# Shaping a minibinder for a DUF1874 protein

The target is a DUF1874 domain-containing protein from Katanobacteria, possibly a single domain of it, and the binder is a 70-residue minibinder. All structures and outcomes here are predicted by a model, and none is measured in an experiment.

Target sequence: MEDKMATTFVGLALADGMFSETATATRRPLTVEEAKNLVEGGVESCCNPSHRTTLDALQQKFGIVVPIPEKAPFVKLTSGDCLIVLSARFPRRLNEGETWNADDVAKAEFKFGLWEIN

Starting design: SDVEEFSVAESRKNIDKVIEEAKRKGLKRAIFRDEFGETFTVSAEMLFDWPEEVLALLDWYALKAEARRQ

Backbone model:
Amino acid sequence: MEDKMATTFVGLALADGMFSETATATRRPLTVEEAKNLVEGGVESCCNPSHRTTLDALQQKFGIVVPIPEKAPFVKLTSGDCLIVLSARFPRRLNEGETWNADDVAKAEFKFGLWEIN
Amino acid sequence: SDVEEFSVAESRKNIDKVIEEAKRKGLKRAIFRDEFGETFTVSAEMLFDWPEEVLALLDWYALKAEARRQ
């Protein structure tokens, strides 16, 4: 029987609902290279199709590829797990069906962090 | 008051309305509640400066609630 293996997750946010009990989590900032290496090293994605445009921007600007899983994950973070949060802020809002253009991506601000769950 | 509750489903549809309301009222925090009573809270700073991250949270809770309905 498989037991508790530590998992590295990747997503666009840390949700309070990812914790079922009292937990301590520590965040450290990641460089672009560190984030890319961690994602390439094996992760489980918390992303869903509505995140496509942001994930495309990450791939375009940094070469960071985050898959969208076939089933929306309801992740629960437990001791030993990590969550990579790839936060992005764009200069404007997208209309329905629109994608970020090159100027939008160039002006976007990104903040990458690793949350380690104790 | 410093805090106000918003619907997850409604806020997901129009986060700009939530942002405008929070600015108008001078809120320090926003609470988002789904149809089953589950909530999450974001600071006004996060809501104003990182709306895509807040949308990601709203999406997560909305999809979870939809799955629970079925």

The starting design meets the target mainly through its fourth helix. Along it, the binder's Glu53, Ala56 and Leu57 cover the target's Leu12, Ala13 and Ala15, while Trp60, Lys64 and Ala67 gather around the target's Phe74. Just before that helix, the binder's Trp50 lies across a target strand. Nearby, the binder's Asp16 and Glu52 form salt bridges with the target's Arg93, and Asp49 forms one with Arg89.

Each trial makes one swap in the parent, meaning the best design so far, and is compared with that parent.

## 1. What does P51E do at the start of the fourth helix?

The swap is predicted to be harmful. The binder's Pro51 has no steady contact with the target in the parent, yet with glutamate there the model cannot settle on how the chains meet. Lost contacts do not explain this. Proline often suits the first turn of a helix, so it may help position its neighbors Trp50 and Glu52. Pro51 stays.

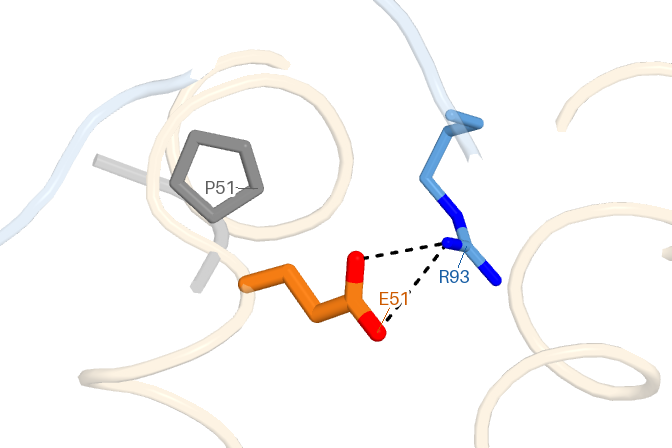
P51E is shown near the target's Arg93, with the old side chain in gray, the new one in orange and the target's residues in blue. Only one of the repeated predictions is pictured each time, with dashes for its possible hydrogen bonds; the discussion ignores those that don't recur across predictions.

## 2. How does A56L compare with the parent?

It is inferior by the score. The binder's Ala56 rests against the target's Leu12, and the leucine variant has no reliable placement on the target. Leucine is a natural hydrophobic partner for another leucine, but it needs much more room than alanine's methyl group. The helix probably lies too close to the target here to admit it, and alanine is kept.

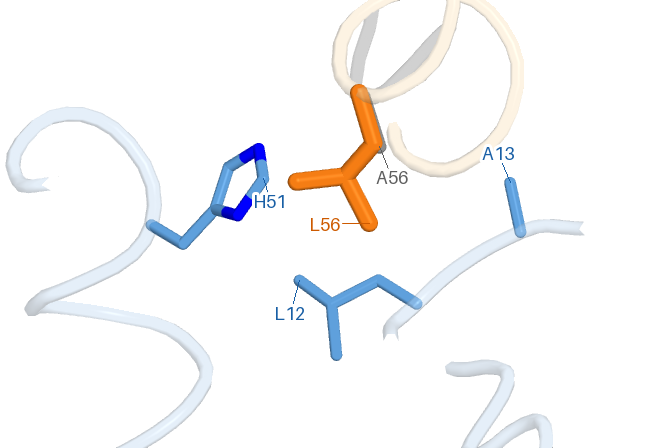
A56L is laid onto the parent's pose, with the target's Leu12, Ala13 and His51.

## 3. What follows when D59E lengthens an acidic side chain?

The variant is predicted to bind more weakly. In the parent, the binder's Asp59 hydrogen-bonds to the target's Ser50, whereas with glutamate the whole binding arrangement becomes uncertain. The charge is unchanged, which suggests that reach matters: an extra methylene may carry the carboxylate past its partner. The parent keeps Asp59.

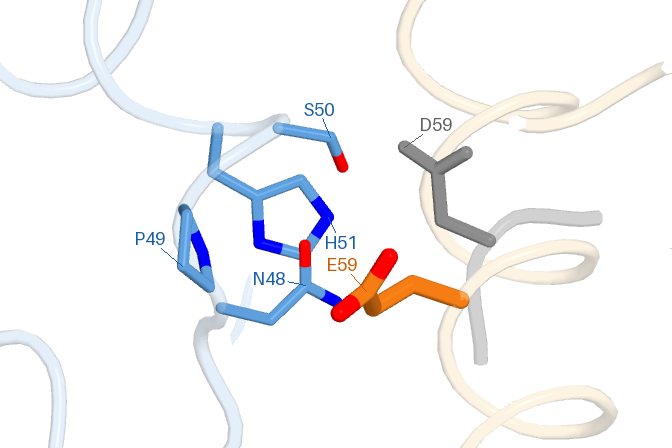
D59E appears beside the target's Asn48, Pro49, Ser50 and His51.

## 4. What comes of bringing in an aromatic ring with K64W?

The calculation finds little difference. The binder's Lys64 already lies against the target's Phe74, and tryptophan touches the same residue. The binder's Trp60 meanwhile gains contact with the target's Val75 and loses it with Gly17. Lysine's hydrocarbon stem seems to cover the ring well enough that a larger surface adds little, and the swap is not carried forward.

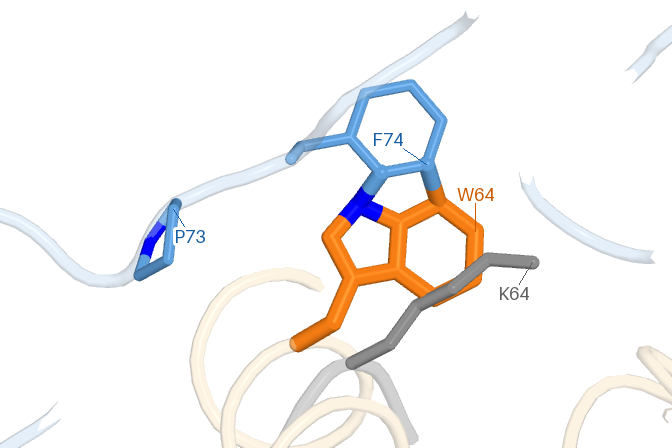
K64W is drawn with the target's Pro73 and Phe74.

## 5. How does the binder's loop respond to W50Q?

The calculation disfavors this swap. The binder's Trp50 spreads over the target's Ser87, Ala88, Arg89 and Lys111, and with glutamine no dependable complex emerges. A broad indole ring can lie against both a strand and the long stems of basic side chains. Glutamine, smaller and more polar, probably cannot supply that cover. Trp50 remains.

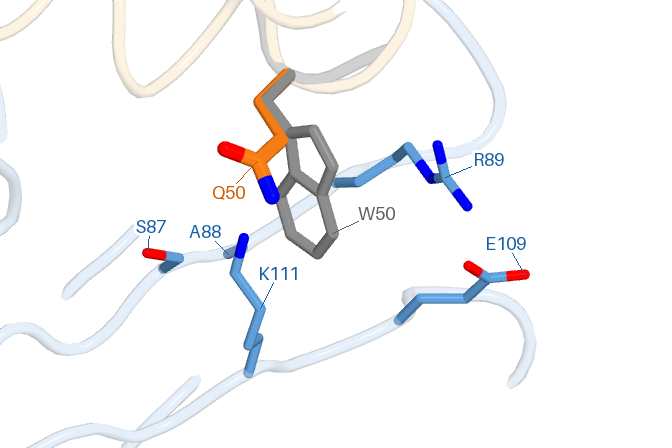
W50Q is overlaid on the parent's pose, among the target's Ser87, Ala88, Arg89, Glu109 and Lys111.

## 6. What happens when D16R reverses a charge?

Weaker binding is predicted. Asp16, in the binder's second helix, touches the target's Arg93 and forms a salt bridge with it. With arginine in its place, the model is unsure where the binder sits. The likely cause is that an attraction has become a repulsion between two positive side chains. Aspartate is retained.

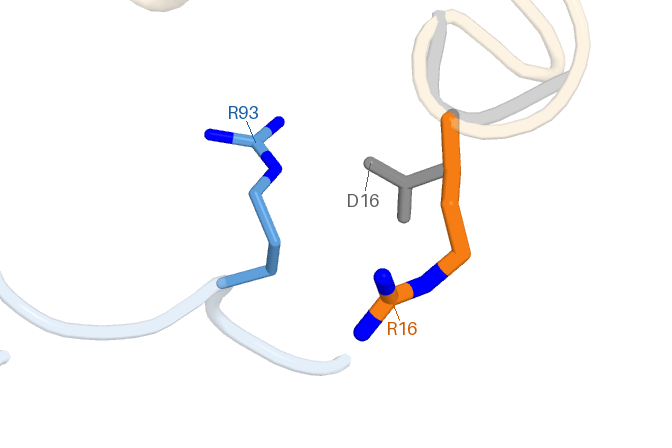
D16R is placed on the parent's pose next to the target's Arg93.

## 7. Where does E53V leave the design?

It ends up about level with the parent by the score. The binder's Glu53 touches the target's Ala13 and hydrogen-bonds to Ser87. Valine cannot make that bond, but it keeps the Ala13 contact and adds one with Leu12. A small hydrophobic gain plausibly offsets the polar loss. With no clear advantage to the swap, Glu53 stays.

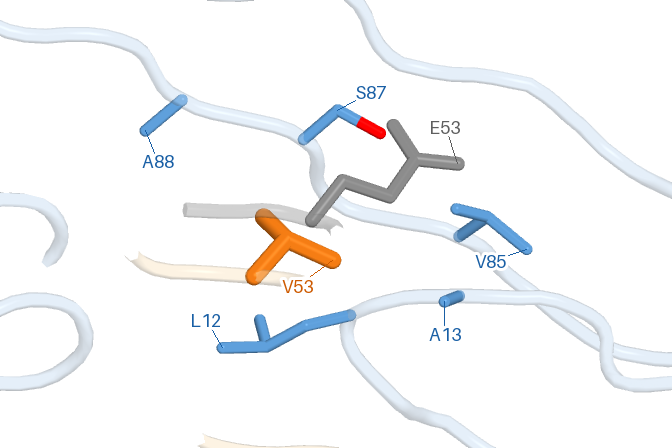
E53V is seen with the target's Leu12, Ala13, Val85, Ser87 and Ala88.

## 8. What is the effect of removing a side chain with D59G?

The result is inferior by the score. Glycine has nothing to replace the hydrogen bond from the binder's Asp59 to the target's Ser50, and the variant finds no convincing position on the target. Glycine also tends to loosen a helix. Taken with D59E, this suggests that the site wants a polar group at aspartate's particular length, so Asp59 is kept again.

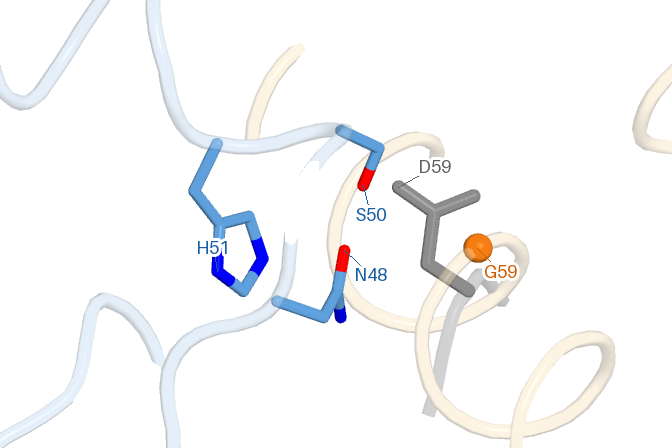
D59G is shown alongside the target's Asn48, Ser50 and His51.

## 9. What does the added bulk of L63W change?

The swap is predicted to be harmless, but no real help. The binder's Leu63 touches the target's Asn48, and tryptophan extends that contact to Pro49, Lys71 and Ala72. The binder's Trp50 also picks up the target's Glu109. There is evidently room for a large ring in the model, but touching more residues need not make a better design. The parent keeps leucine.

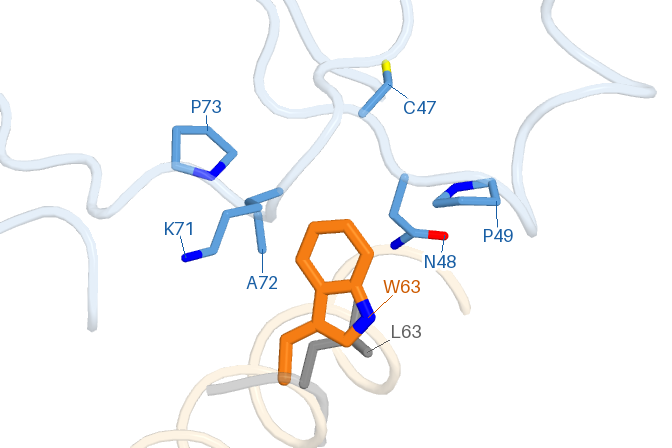
L63W is drawn among the target's Cys47, Asn48, Pro49, Lys71, Ala72 and Pro73.

## 10. How does the calculation treat E53H?

Histidine is disfavored. The parent's Glu53 reaches the target's Ala13 and Ser87, while this variant cannot be placed with any assurance. Since valine is tolerated here, losing the charge or the Ser87 hydrogen bond is unlikely to be the whole explanation. The rigid imidazole ring may simply fit the space poorly. Glu53 remains.

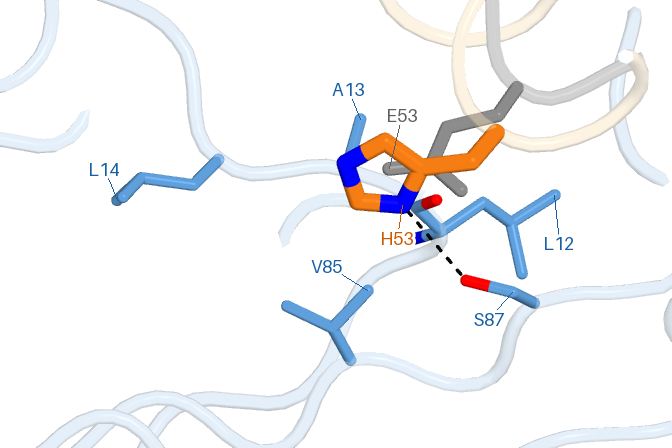
E53H appears with the target's Leu12, Ala13, Leu14, Val85 and Ser87.

## 11. What does A67K do near the end of the fourth helix?

The variant is predicted to bind far more tightly. The binder's Ala67 touches the target's Phe74, and lysine keeps that partner while offering a longer stem and a positive charge, both of which can suit an aromatic ring.

Other contacts shift too. The binder's Trp60 gains a hydrogen bond to the backbone of the target's Val75, and Leu63 moves from the target's Asn48 to Pro73. The gain may therefore reflect a better seating of the helix along this target loop as much as the lysine's own contact. A67K is carried forward in the new parent.

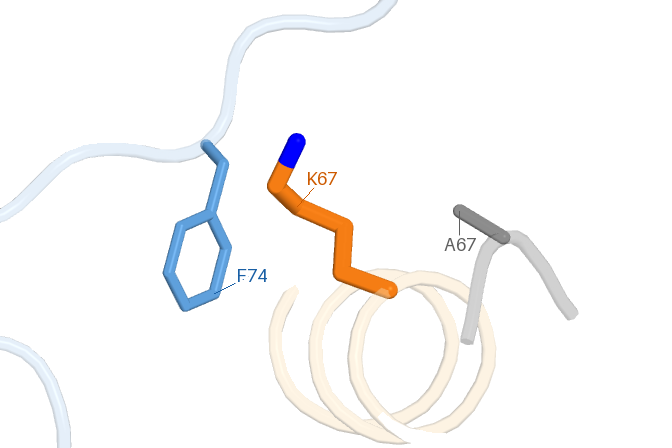
A67K is shown beside the target's Phe74.

## 12. How does R12K, in the first helix, fare?

It is superior by the score. The binder's Arg12 only grazes the target's Asn48, and lysine makes no lasting contact with the target at all. Both side chains are positive, and the contacts do not account for the improvement. R12K joins A67K in the parent.

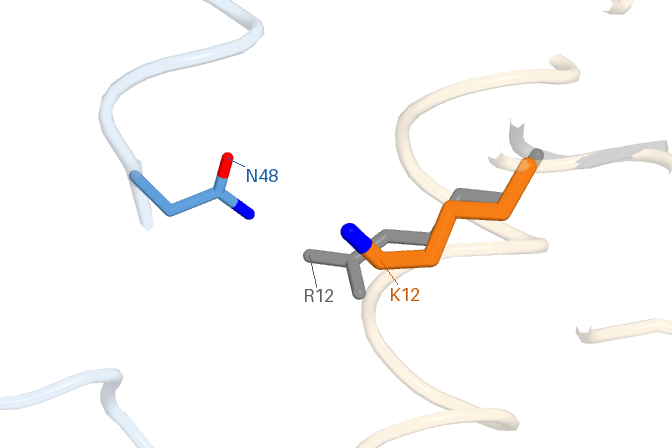
R12K is drawn with the target's Asn48.

## 13. What does E53I mean for the interface?

This swap is predicted to be very harmful. The parent's Glu53 still touches the target's Ala13 and bonds to Ser87, but isoleucine leaves the model without a trustworthy complex. Isoleucine is only one carbon larger than the tolerated valine, so the site may have little room for a bulky branch or, as with histidine, a ring. That inference is tentative, because valine was tried in an earlier parent. Glutamate stays.

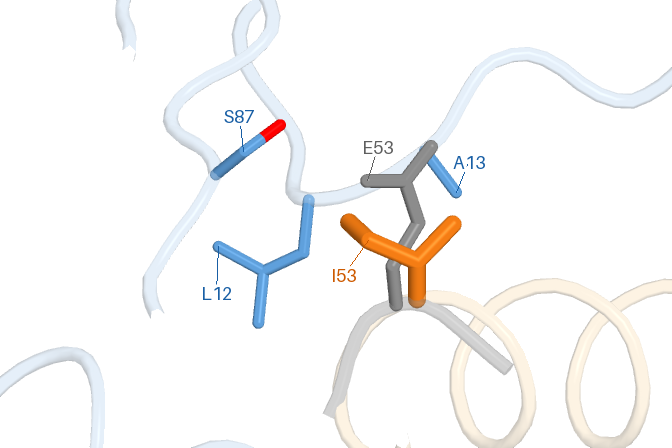
E53I is superimposed on the parent's pose, with the target's Leu12, Ala13 and Ser87.

## 14. What results when L57I moves a branch point?

Tighter binding is predicted. Like Leu57, the binder's new Ile57 sits against the target's Ala13 and Ala15, while the binder's Tyr61 gives up a contact with Ala15. Isoleucine has the same size as leucine but branches nearer the backbone, which may match this small hydrophobic patch better. The contacts alone do not show why it gains. L57I enters the parent.

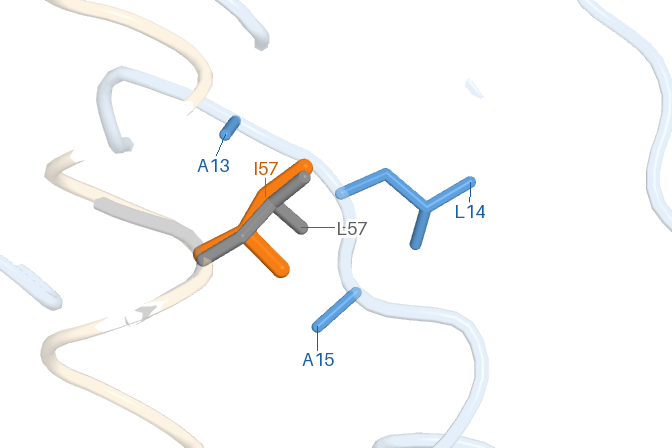
L57I is seen against the target's Ala13, Leu14 and Ala15.

## 15. How does exchanging one aromatic for another in W60Y turn out?

Tyrosine is disfavored by the calculation. The binder's Trp60 nestles against the target's Ala15, Gly17, Met18 and Phe74 and hydrogen-bonds to the backbone of Val75. Tyrosine keeps all of these, and adds close contact with Val75 and a hydrogen bond to the backbone of Gly17. However, the binder's Ile57 loses touch with the target's Ala15.

The larger indole may fill this site better and support the neighboring contact in a way that an added hydrogen bond cannot repay. Trp60 is retained.

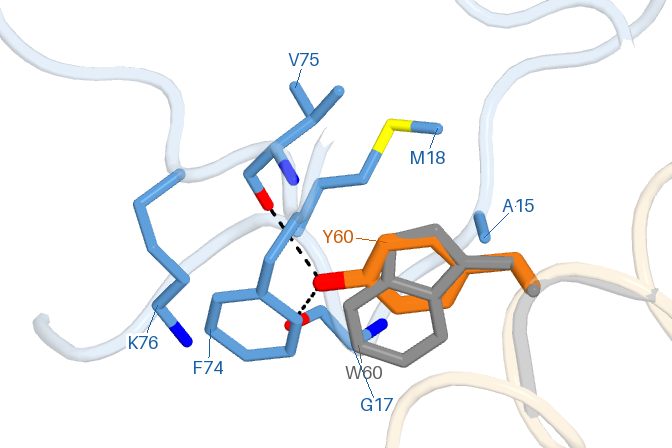
W60Y is shown among the target's Ala15, Gly17, Met18, Phe74, Val75 and Lys76.

## 16. What difference does K67R make?

The swap is predicted to be about neutral. Arginine at binder position 67 lies against the target's Phe74 just as lysine does. Both are long and positive, which suggests that these shared features matter more than the exact end group. The parent keeps Lys67.

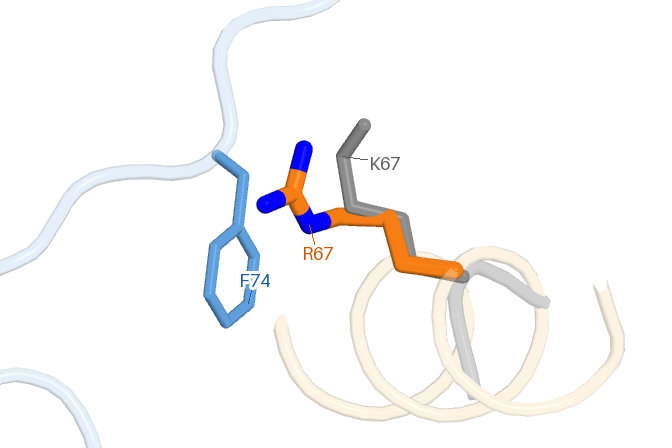
K67R appears next to the target's Phe74.

## Which design comes out on top?

The best design carries R12K, L57I and A67K. It is far superior to the starting design by the score, and its interface is predicted with confidence.

Final design: SDVEEFSVAESKKNIDKVIEEAKRKGLKRAIFRDEFGETFTVSAEMLFDWPEEVLAILDWYALKAEKRRQ

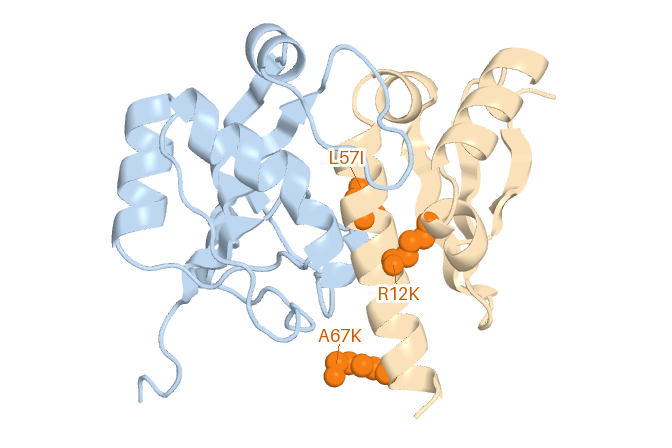
The whole final complex is shown with the target in pale blue, the binder in pale orange and the side chains that differ from the start as orange spheres.

## What does this target want from a binder?

The predictions favor a helix laid closely along the target's Leu12 to Met18 and Ala72 to Val75 stretches. On the binder, that means a small alanine at 56, isoleucine over leucine at 57, and tryptophan over tyrosine at 60. The target's Phe74 is surrounded by the binder's Trp60, Leu63, Lys64 and Lys67. A long, positive side chain at 67 brings the largest predicted gain, with lysine and arginine about equal, whereas tryptophan at 63 or 64 adds little.

Toward the target's basic patch, the predictions favor tryptophan at binder position 50 and an acid at 16, facing the target's Arg93. The salt bridges from the binder's Asp49 and Glu52 persist, though no trial tests them. Aspartate is preferred at 59, where it hydrogen-bonds to the target's Asn48, Ser50 and His51 in the final design. Proline is preferred to glutamate at 51, and lysine to arginine at 12, for reasons the contacts leave open.

The calculations argue against extra bulk at binder position 56, histidine or isoleucine at 53, a longer or missing side chain at 59, a smaller polar residue at 50, and a positive charge at 16. Throughout, they appear to reward a good fit more than a longer list of contacts.